# Designing an antibody Fv against a Nealsonbacteria endonuclease

The target is an endonuclease from Candidatus Nealsonbacteria, or possibly one domain of it.

Target sequence: MKEKLNVAREKLLGLYGIGPETADTILLYALDRPTFVIDAYTQKLVKKEKIAKNLEYNYLKQLFEENLPKDTILFQSFHTLIIVDQKGREGSMMRIV

The site spans several helices and loops, mixing charged and polar side chains with a few hydrophobic ones. The binder is an antibody Fv with a heavy chain (HC) and a light chain (LC).

Starting design: VH: EVQLVQSGPELKKPGASVKVSCKASGYTFTESDINWVRQAPGQGLEWMGWINPKTGETTYADDFKGRFVFSLDTSVSTAYLQISSLKAEDTAVYYCERYDYDDNWGQGTLVTVSS VL: DIQVTQSPSSLSASVGDRVTITCITSTDPAPFINWYQQKPGKVPKLLISGDDDLEPGVPSRFSGSGSGTDFTLTISSLQPEDVATYYCLQLQGTRKTFGQGTKVEIK

Modelled complex:
Amino acid sequence: MKEKLNVAREKLLGLYGIGPETADTILLYALDRPTFVIDAYTQKLVKKEKIAKNLEYNYLKQLFEENLPKDTILFQSFHTLIIVDQKGREGSMMRIV
Amino acid sequence: EVQLVQSGPELKKPGASVKVSCKASGYTFTESDINWVRQAPGQGLEWMGWINPKTGETTYADDFKGRFVFSLDTSVSTAYLQISSLKAEDTAVYYCERYDYDDNWGQGTLVTVSS
Amino acid sequence: DIQVTQSPSSLSASVGDRVTITCITSTDPAPFINWYQQKPGKVPKLLISGDDDLEPGVPSRFSGSGSGTDFTLTISSLQPEDVATYYCLQLQGTRKTFGQGTKVEIK
């Protein structure tokens, strides 16, 4: 049986060494629950593209969740694309002469 | 105008508890996290964690897991820091802080723990 | 474990001097750094957010920069009112970590 998202998240946060980012990653990717993950790559994209000045986790999580359809696959795809884009740019910067 | 007004100074004995309040005004209380920051006398700033007023969720820095508890009363736009089993090393100024478009700090609450 | 090393711990400079304060982080990918000023007996004041965004009302002699793990706060021409302790704050994901602080004094 599926627990409510907030109850599942609270249980994960109660585990040793599990913070909000890790809990959201587990919920999104392992448990297929529609919660958006904010990591350092997301924050870098937001800063670079001037999406918001406020880079705090909960502010950005709310910003993305309110402006995207609440859809697990969409959240997974969007978060993955952010990581791939940011890592690709890091590789490109290393090759630029 | 945004204000964070904290409760007054506290003098406590070791082993007691204290509850510091932080009353917010001038913005929608549920739209910004409340951070707590400690500064022991003559020392630097230490981030203790945050509480999300929209969800009640908390995160604590590693050194503040245990005796430190954040809570809320959204009906009066107030955040609380409770410290149990007070130790002399808990003597510090405790700040609440909120960031959105502006950065706002409470005036600080001095908690003194002395036998 | 997130670590932030702020240096120097203190400095003394003359009015008009260029002052540089450094924060070095241990995280990958690198976090963002905020810079705070705290004058004696006052609450901290945010100067720079997101590495390099000057907060409203902050004098233009303050600037932030950095890349990778090295971040700096620069005061281009130190003024008497800049006597304070300066803190970097590392912001990455859900966590924040203050540097140890840099006390700035006038010679």

Numbering runs sequentially along each chain, and residues without an HC or LC label belong to the target. Each step modifies the parent, meaning the best design so far. All structures and binding effects here come from computation, not experiment.

## Step 1: HC D100→V + LC P29→D

HC D100, in CDR-H3, only grazes target N54 and Y59, while LC P29, in CDR-L1, rests against A40 and Y41. The variant is predicted to bind about equally well, so the parent stays.

The valine remains peripheral, and the aspartate merely brushes A40. The proline's packing may be dispensable, although the substitutions could offset each other.

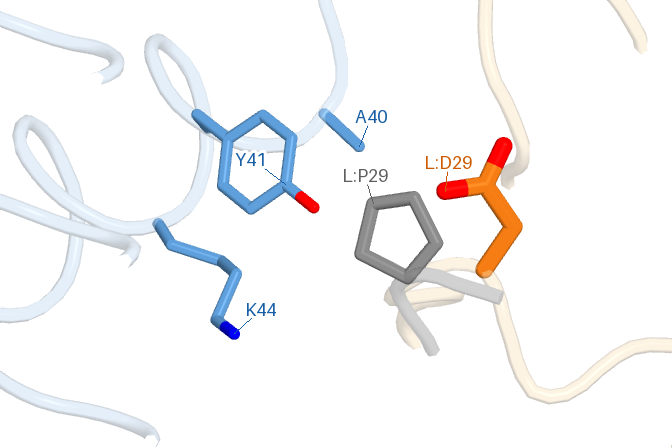
LC P29→D, with the old side chain gray, the new one orange, and target A40, Y41 and K44 blue. Throughout, dashed lines are the polar contacts of just the one model drawn; a bond that most other predictions lack is treated as absent in the text.

## Step 2: HC Y99→K + LC P29→I

HC Y99, in CDR-H3, lies against target N54, and LC P29 against A40 and Y41. This pair is predicted to weaken binding.

Neither new side chain makes much contact, and LC L91 loses its packing with L55. Since replacing the proline is tolerated in step 1, the missing aromatic ring is the likelier cause.

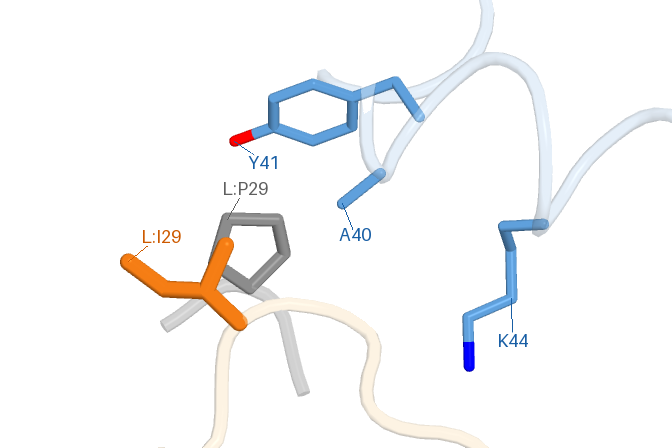
LC P29→I beside target A40, Y41 and K44.

## Step 3: LC F32→L

LC F32, in CDR-L1, covers target Q43, K44 and K47 on a helix and reaches L55. Leucine comes out ahead in the prediction and is carried forward.

It keeps the helix contacts but lets go of L55. LC L91 now meets Q43, while hydrogen bonds form from HC N35 to E56 and from HC Y99 to K53. A somewhat smaller hydrophobic side chain may let both chains settle more closely.

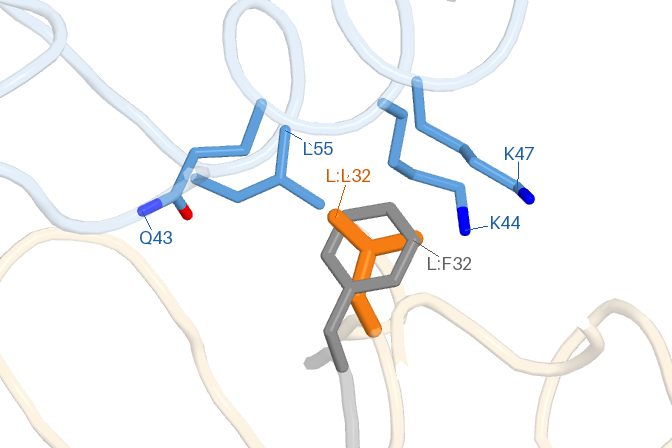
LC F32→L with target Q43, K44, K47 and L55.

## Step 4: LC L32→R + LC G93→M

LC L32 sits against target Q43, K44 and K47, and LC G93, in CDR-L3, has a backbone hydrogen bond to Q43. The variant underperforms in silico.

Methionine spreads across E21, D39, A40, Q43 and Y57, but arginine contacts only K47 and L55, and the hydrogen bonds gained in step 3 disappear. Positive charge near the target's lysines may be unfavorable, or the methionine may crowd the interface.

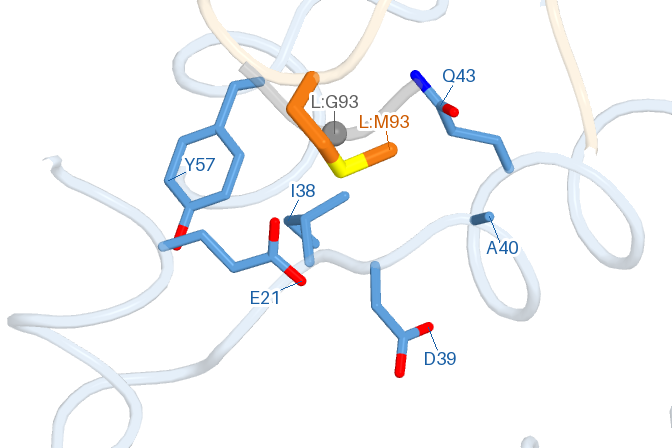
LC G93→M among target E21, I38, D39, A40, Q43 and Y57.

## Step 5: HC D33→K

HC D33, in CDR-H1, nestles against target N58 and hydrogen-bonds to it, close to the similarly charged E56. Lysine is predicted to bind far worse.

No reliable bound structure emerges, so contacts cannot explain the result. Although reversing the charge looks attractive, a long lysine may be unable to reproduce the fit against N58.

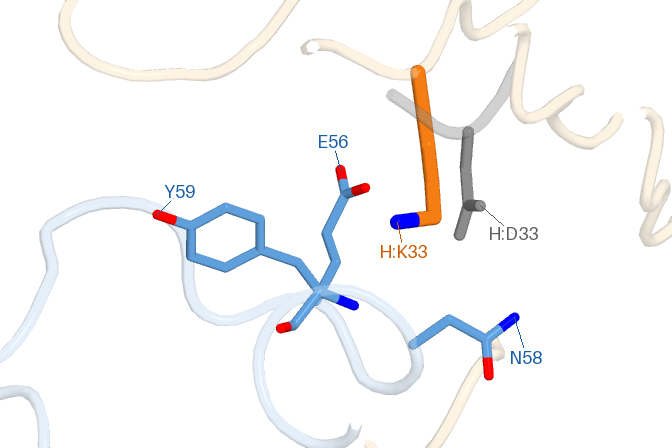
HC D33→K with target E56, N58 and Y59.

## Step 6: HC D100→R + LC L91→W

HC D100 lightly contacts target N54 and Y59, while LC L91, in CDR-L3, leans on Q43 and L55. The pair comes out far behind in the prediction.

Arginine gains a backbone hydrogen bond to N54 and packing with Y59. Tryptophan lies against L55 and E56, while E56 loses its hydrogen bond with HC N35 and its packing with LC K96. The large ring plausibly disturbs these neighbors, though the arginine may contribute.

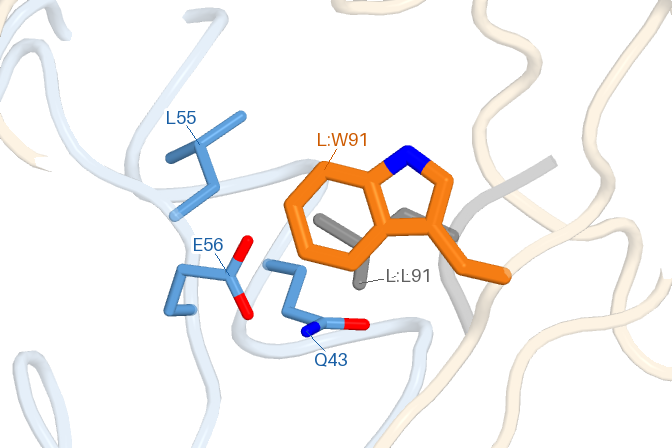
LC L91→W beside target Q43, L55 and E56.

## Step 7: HC D33→T + HC K54→Y

In the parent, HC D33 hydrogen-bonds to target N58, and HC K54, in CDR-H2, to Q62. The substitutions are predicted to weaken binding.

Threonine preserves the N58 hydrogen bond and removes the charge near E56, but loses the packing with N58. Tyrosine finds no lasting partner. Either loss could outweigh any relief from repulsion.

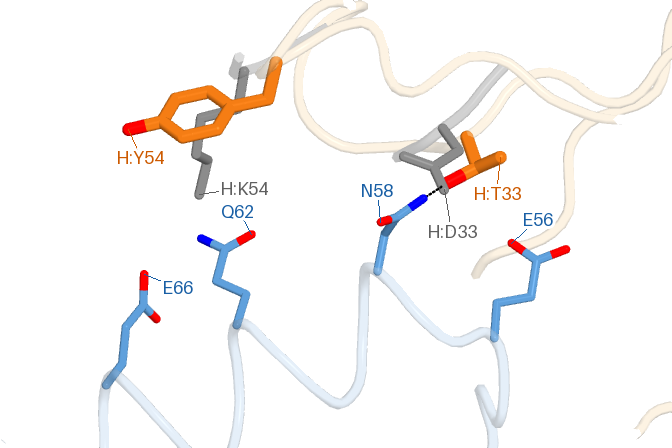
HC D33→T + HC K54→Y with target E56, N58, Q62 and E66.

## Step 8: HC D33→Y

An aromatic ring replaces the short HC aspartate that engages target N58 beside E56. The variant underperforms by a wide margin in silico.

The modelled complex is too uncertain to assign contacts. Together with lysine, tyrosine suggests that this position has little room for a large side chain.

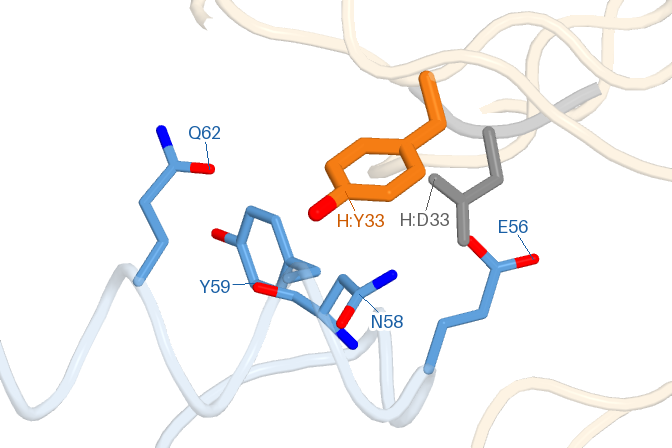
HC D33→Y near target E56, N58, Y59 and Q62.

## Step 9: HC Y99→F + LC G93→S

HC Y99 hydrogen-bonds to target K53 and holds N54 through packing and a backbone hydrogen bond. LC G93 offers only its backbone bond to Q43. The variant is predicted to bind better and becomes the parent.

Phenylalanine retains the N54 interactions and rests against K53, which gains a backbone hydrogen bond from HC Y101. Serine keeps the Q43 bond and adds hydrogen bonds to E21 and the backbone of I38. The tyrosine hydroxyl seems expendable, and a small polar group appears to suit the space by E21, but neither substitution can take sole credit.

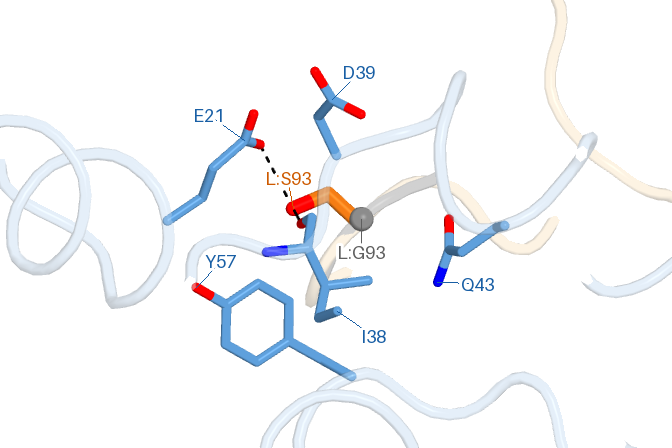
LC G93→S among target E21, I38, D39, Q43 and Y57.

## Step 10: LC P56→V + LC L91→Y

LC P56, in CDR-L2, just skims target K53, and LC L91 contacts L55. This combination comes out behind in the prediction.

Valine makes no consistent contact. Tyrosine still meets L55, but LC K96 loses its packing with E56, as it does with tryptophan in step 6. The repetition hints that rings fit poorly here.

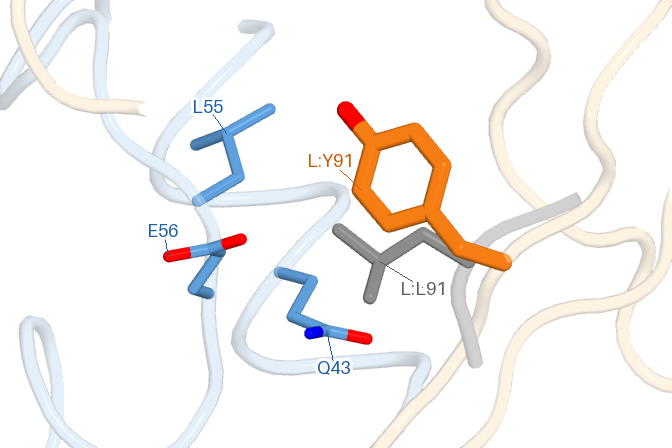
LC L91→Y with target Q43, L55 and E56.

## Step 11: LC L32→G + LC G50→Q

LC L32 covers target Q43, K44 and K47, while LC G50, in CDR-L2, has only glancing contact with K47 and L55. The pair is predicted to weaken binding greatly.

Glutamine fits against K47 and L55 and makes a backbone hydrogen bond to K47. The new glycine, however, has no sustained contact, and LC L91 loses L55. Stripping the leucine from the helix probably costs more than glutamine returns.

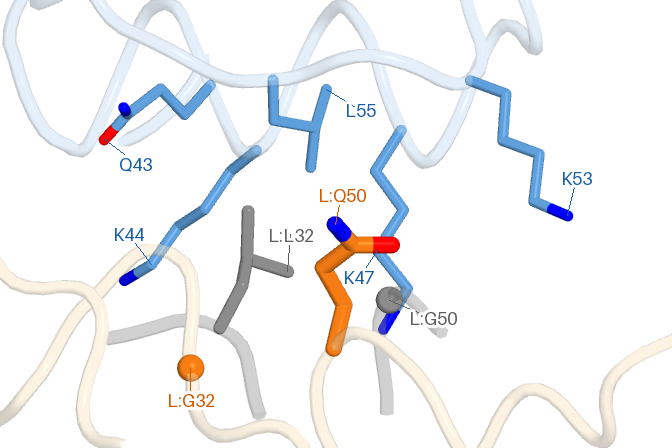
LC L32→G + LC G50→Q with target Q43, K44, K47, K53 and L55.

## Step 12: LC D52→P + LC L91→R

LC D52, in CDR-L2, forms a salt bridge with target K47, and LC L91 sits against L55. The variant is predicted to bind much worse.

Arginine keeps the L55 contact and forms a salt bridge with E56, but HC N35 loses its bond to that glutamate. Proline gives up the K47 bridge and may distort its loop. Either substitution could be responsible, and the new ion pair does not compensate.

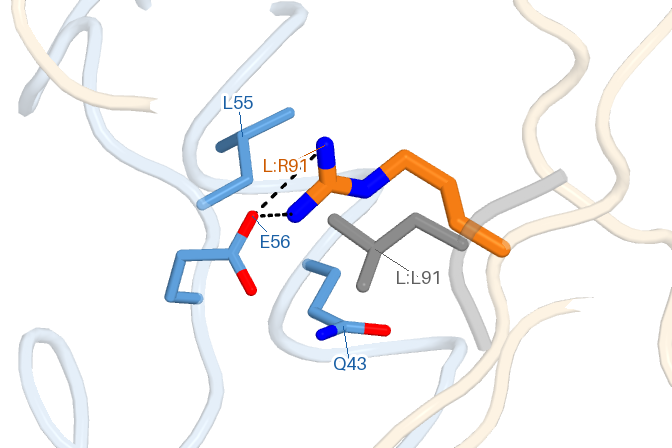
LC L91→R beside target Q43, L55 and E56.

## Step 13: HC D33→E

This substitution keeps the charge of HC D33, the partner of target N58, and adds a methylene group. Glutamate underperforms the parent in silico.

It still hydrogen-bonds to N58, but its packing shifts onto the negatively charged E56, which no longer nestles against LC K96. Across the variants at this position, a short side chain fitted closely to N58 seems to matter more than complementing the charge of E56.

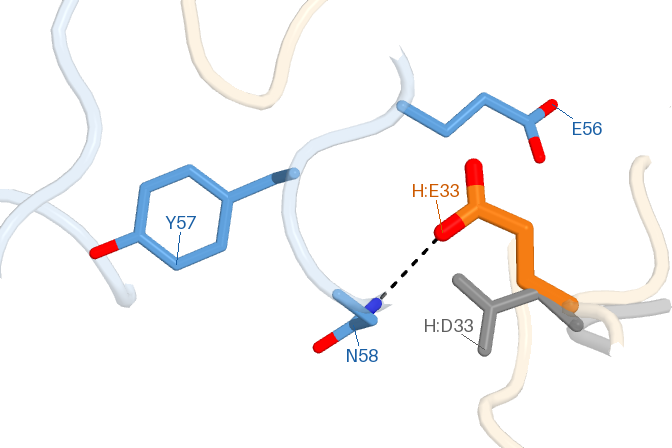
HC D33→E with target E56, Y57 and N58.

## Step 14: HC F99→E

HC F99 lies across target K53 and N54, with a backbone hydrogen bond to the latter. Glutamate comes out far behind in the prediction.

Those contacts vanish, and the carboxylate ends up near E56 instead of pairing with K53. Lost packing and repulsion probably both contribute. With the lysine of step 2, this suggests a preference for a ring over either charge.

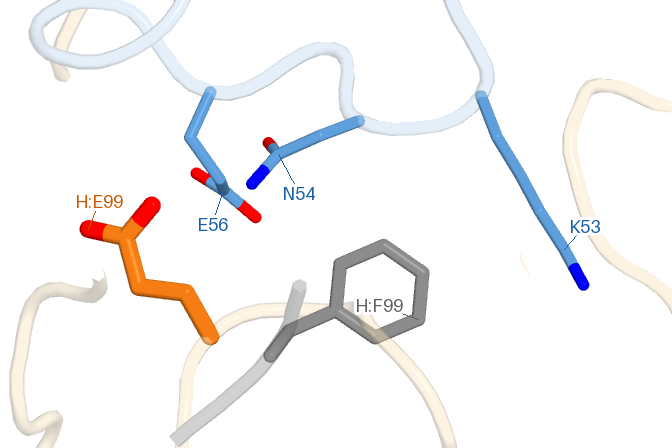
HC F99→E near target K53, N54 and E56.

## Step 15: HC T59→H + LC T94→D

HC T59, in CDR-H2, scarcely reaches target P20, while LC T94, in CDR-L3, contacts P20 and Y57. The pair is predicted to strengthen binding and is kept.

Histidine settles against P20. Aspartate retains the threonine's packing and hydrogen-bonds to the backbone of E21, despite that residue's like charge. E21 lies at the start of a helix, where exposed backbone amides often welcome a carboxylate. This bond, fuller coverage of P20, or both may explain the gain.

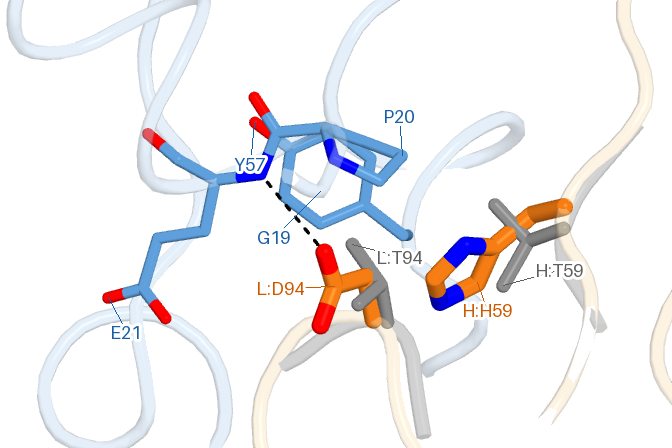
HC T59→H + LC T94→D with target G19, P20, E21 and Y57.

## The resulting design

The best design carries HC T59→H + HC Y99→F + LC F32→L + LC G93→S + LC T94→D, and is predicted to bind far better than the starting Fv.

Final design: VH: EVQLVQSGPELKKPGASVKVSCKASGYTFTESDINWVRQAPGQGLEWMGWINPKTGETHYADDFKGRFVFSLDTSVSTAYLQISSLKAEDTAVYYCERFDYDDNWGQGTLVTVSS VL: DIQVTQSPSSLSASVGDRVTITCITSTDPAPLINWYQQKPGKVPKLLISGDDDLEPGVPSRFSGSGSGTDFTLTISSLQPEDVATYYCLQLQSDRKTFGQGTKVEIK

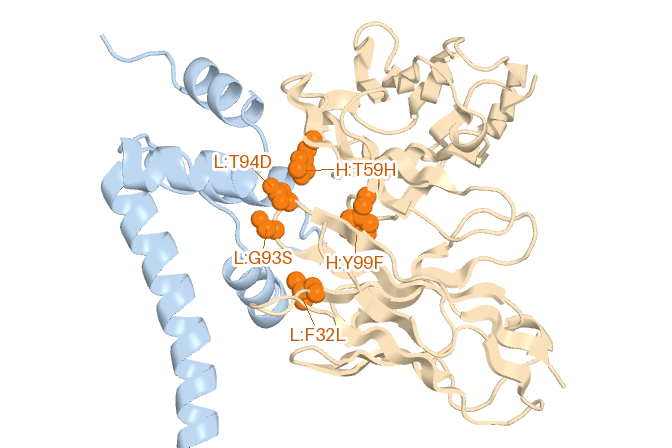
The whole final complex, with the target pale blue, the binder pale orange, and side chains that differ from the start as orange spheres.

## What this target wants from a binder

The clearest lessons come from single substitutions. The predictions favor a medium-sized hydrophobic leucine at LC 32 against target Q43, K44 and K47, a short aspartate at HC 33 against N58, and an aromatic ring at HC 99 over K53 and N54.

With less certainty, because they come from paired substitutions, the predictions also favor serine at LC 93 and aspartate at LC 94 for hydrogen bonding around E21, histidine at HC 59 against P20, and leucine at LC 91 against L55. Modelled salt bridges surround these contacts, joining LC D52 and LC D53 to K47, LC E55 to K53, LC K96 to E56, and HC E57 to R9.

The predictions argue against longer side chains at HC 33, charge at HC 99, large rings or arginine at LC 91, and glycine or arginine at LC 32. Added contacts tend not to help when they come at the expense of the existing fit around L55, E56 and N58.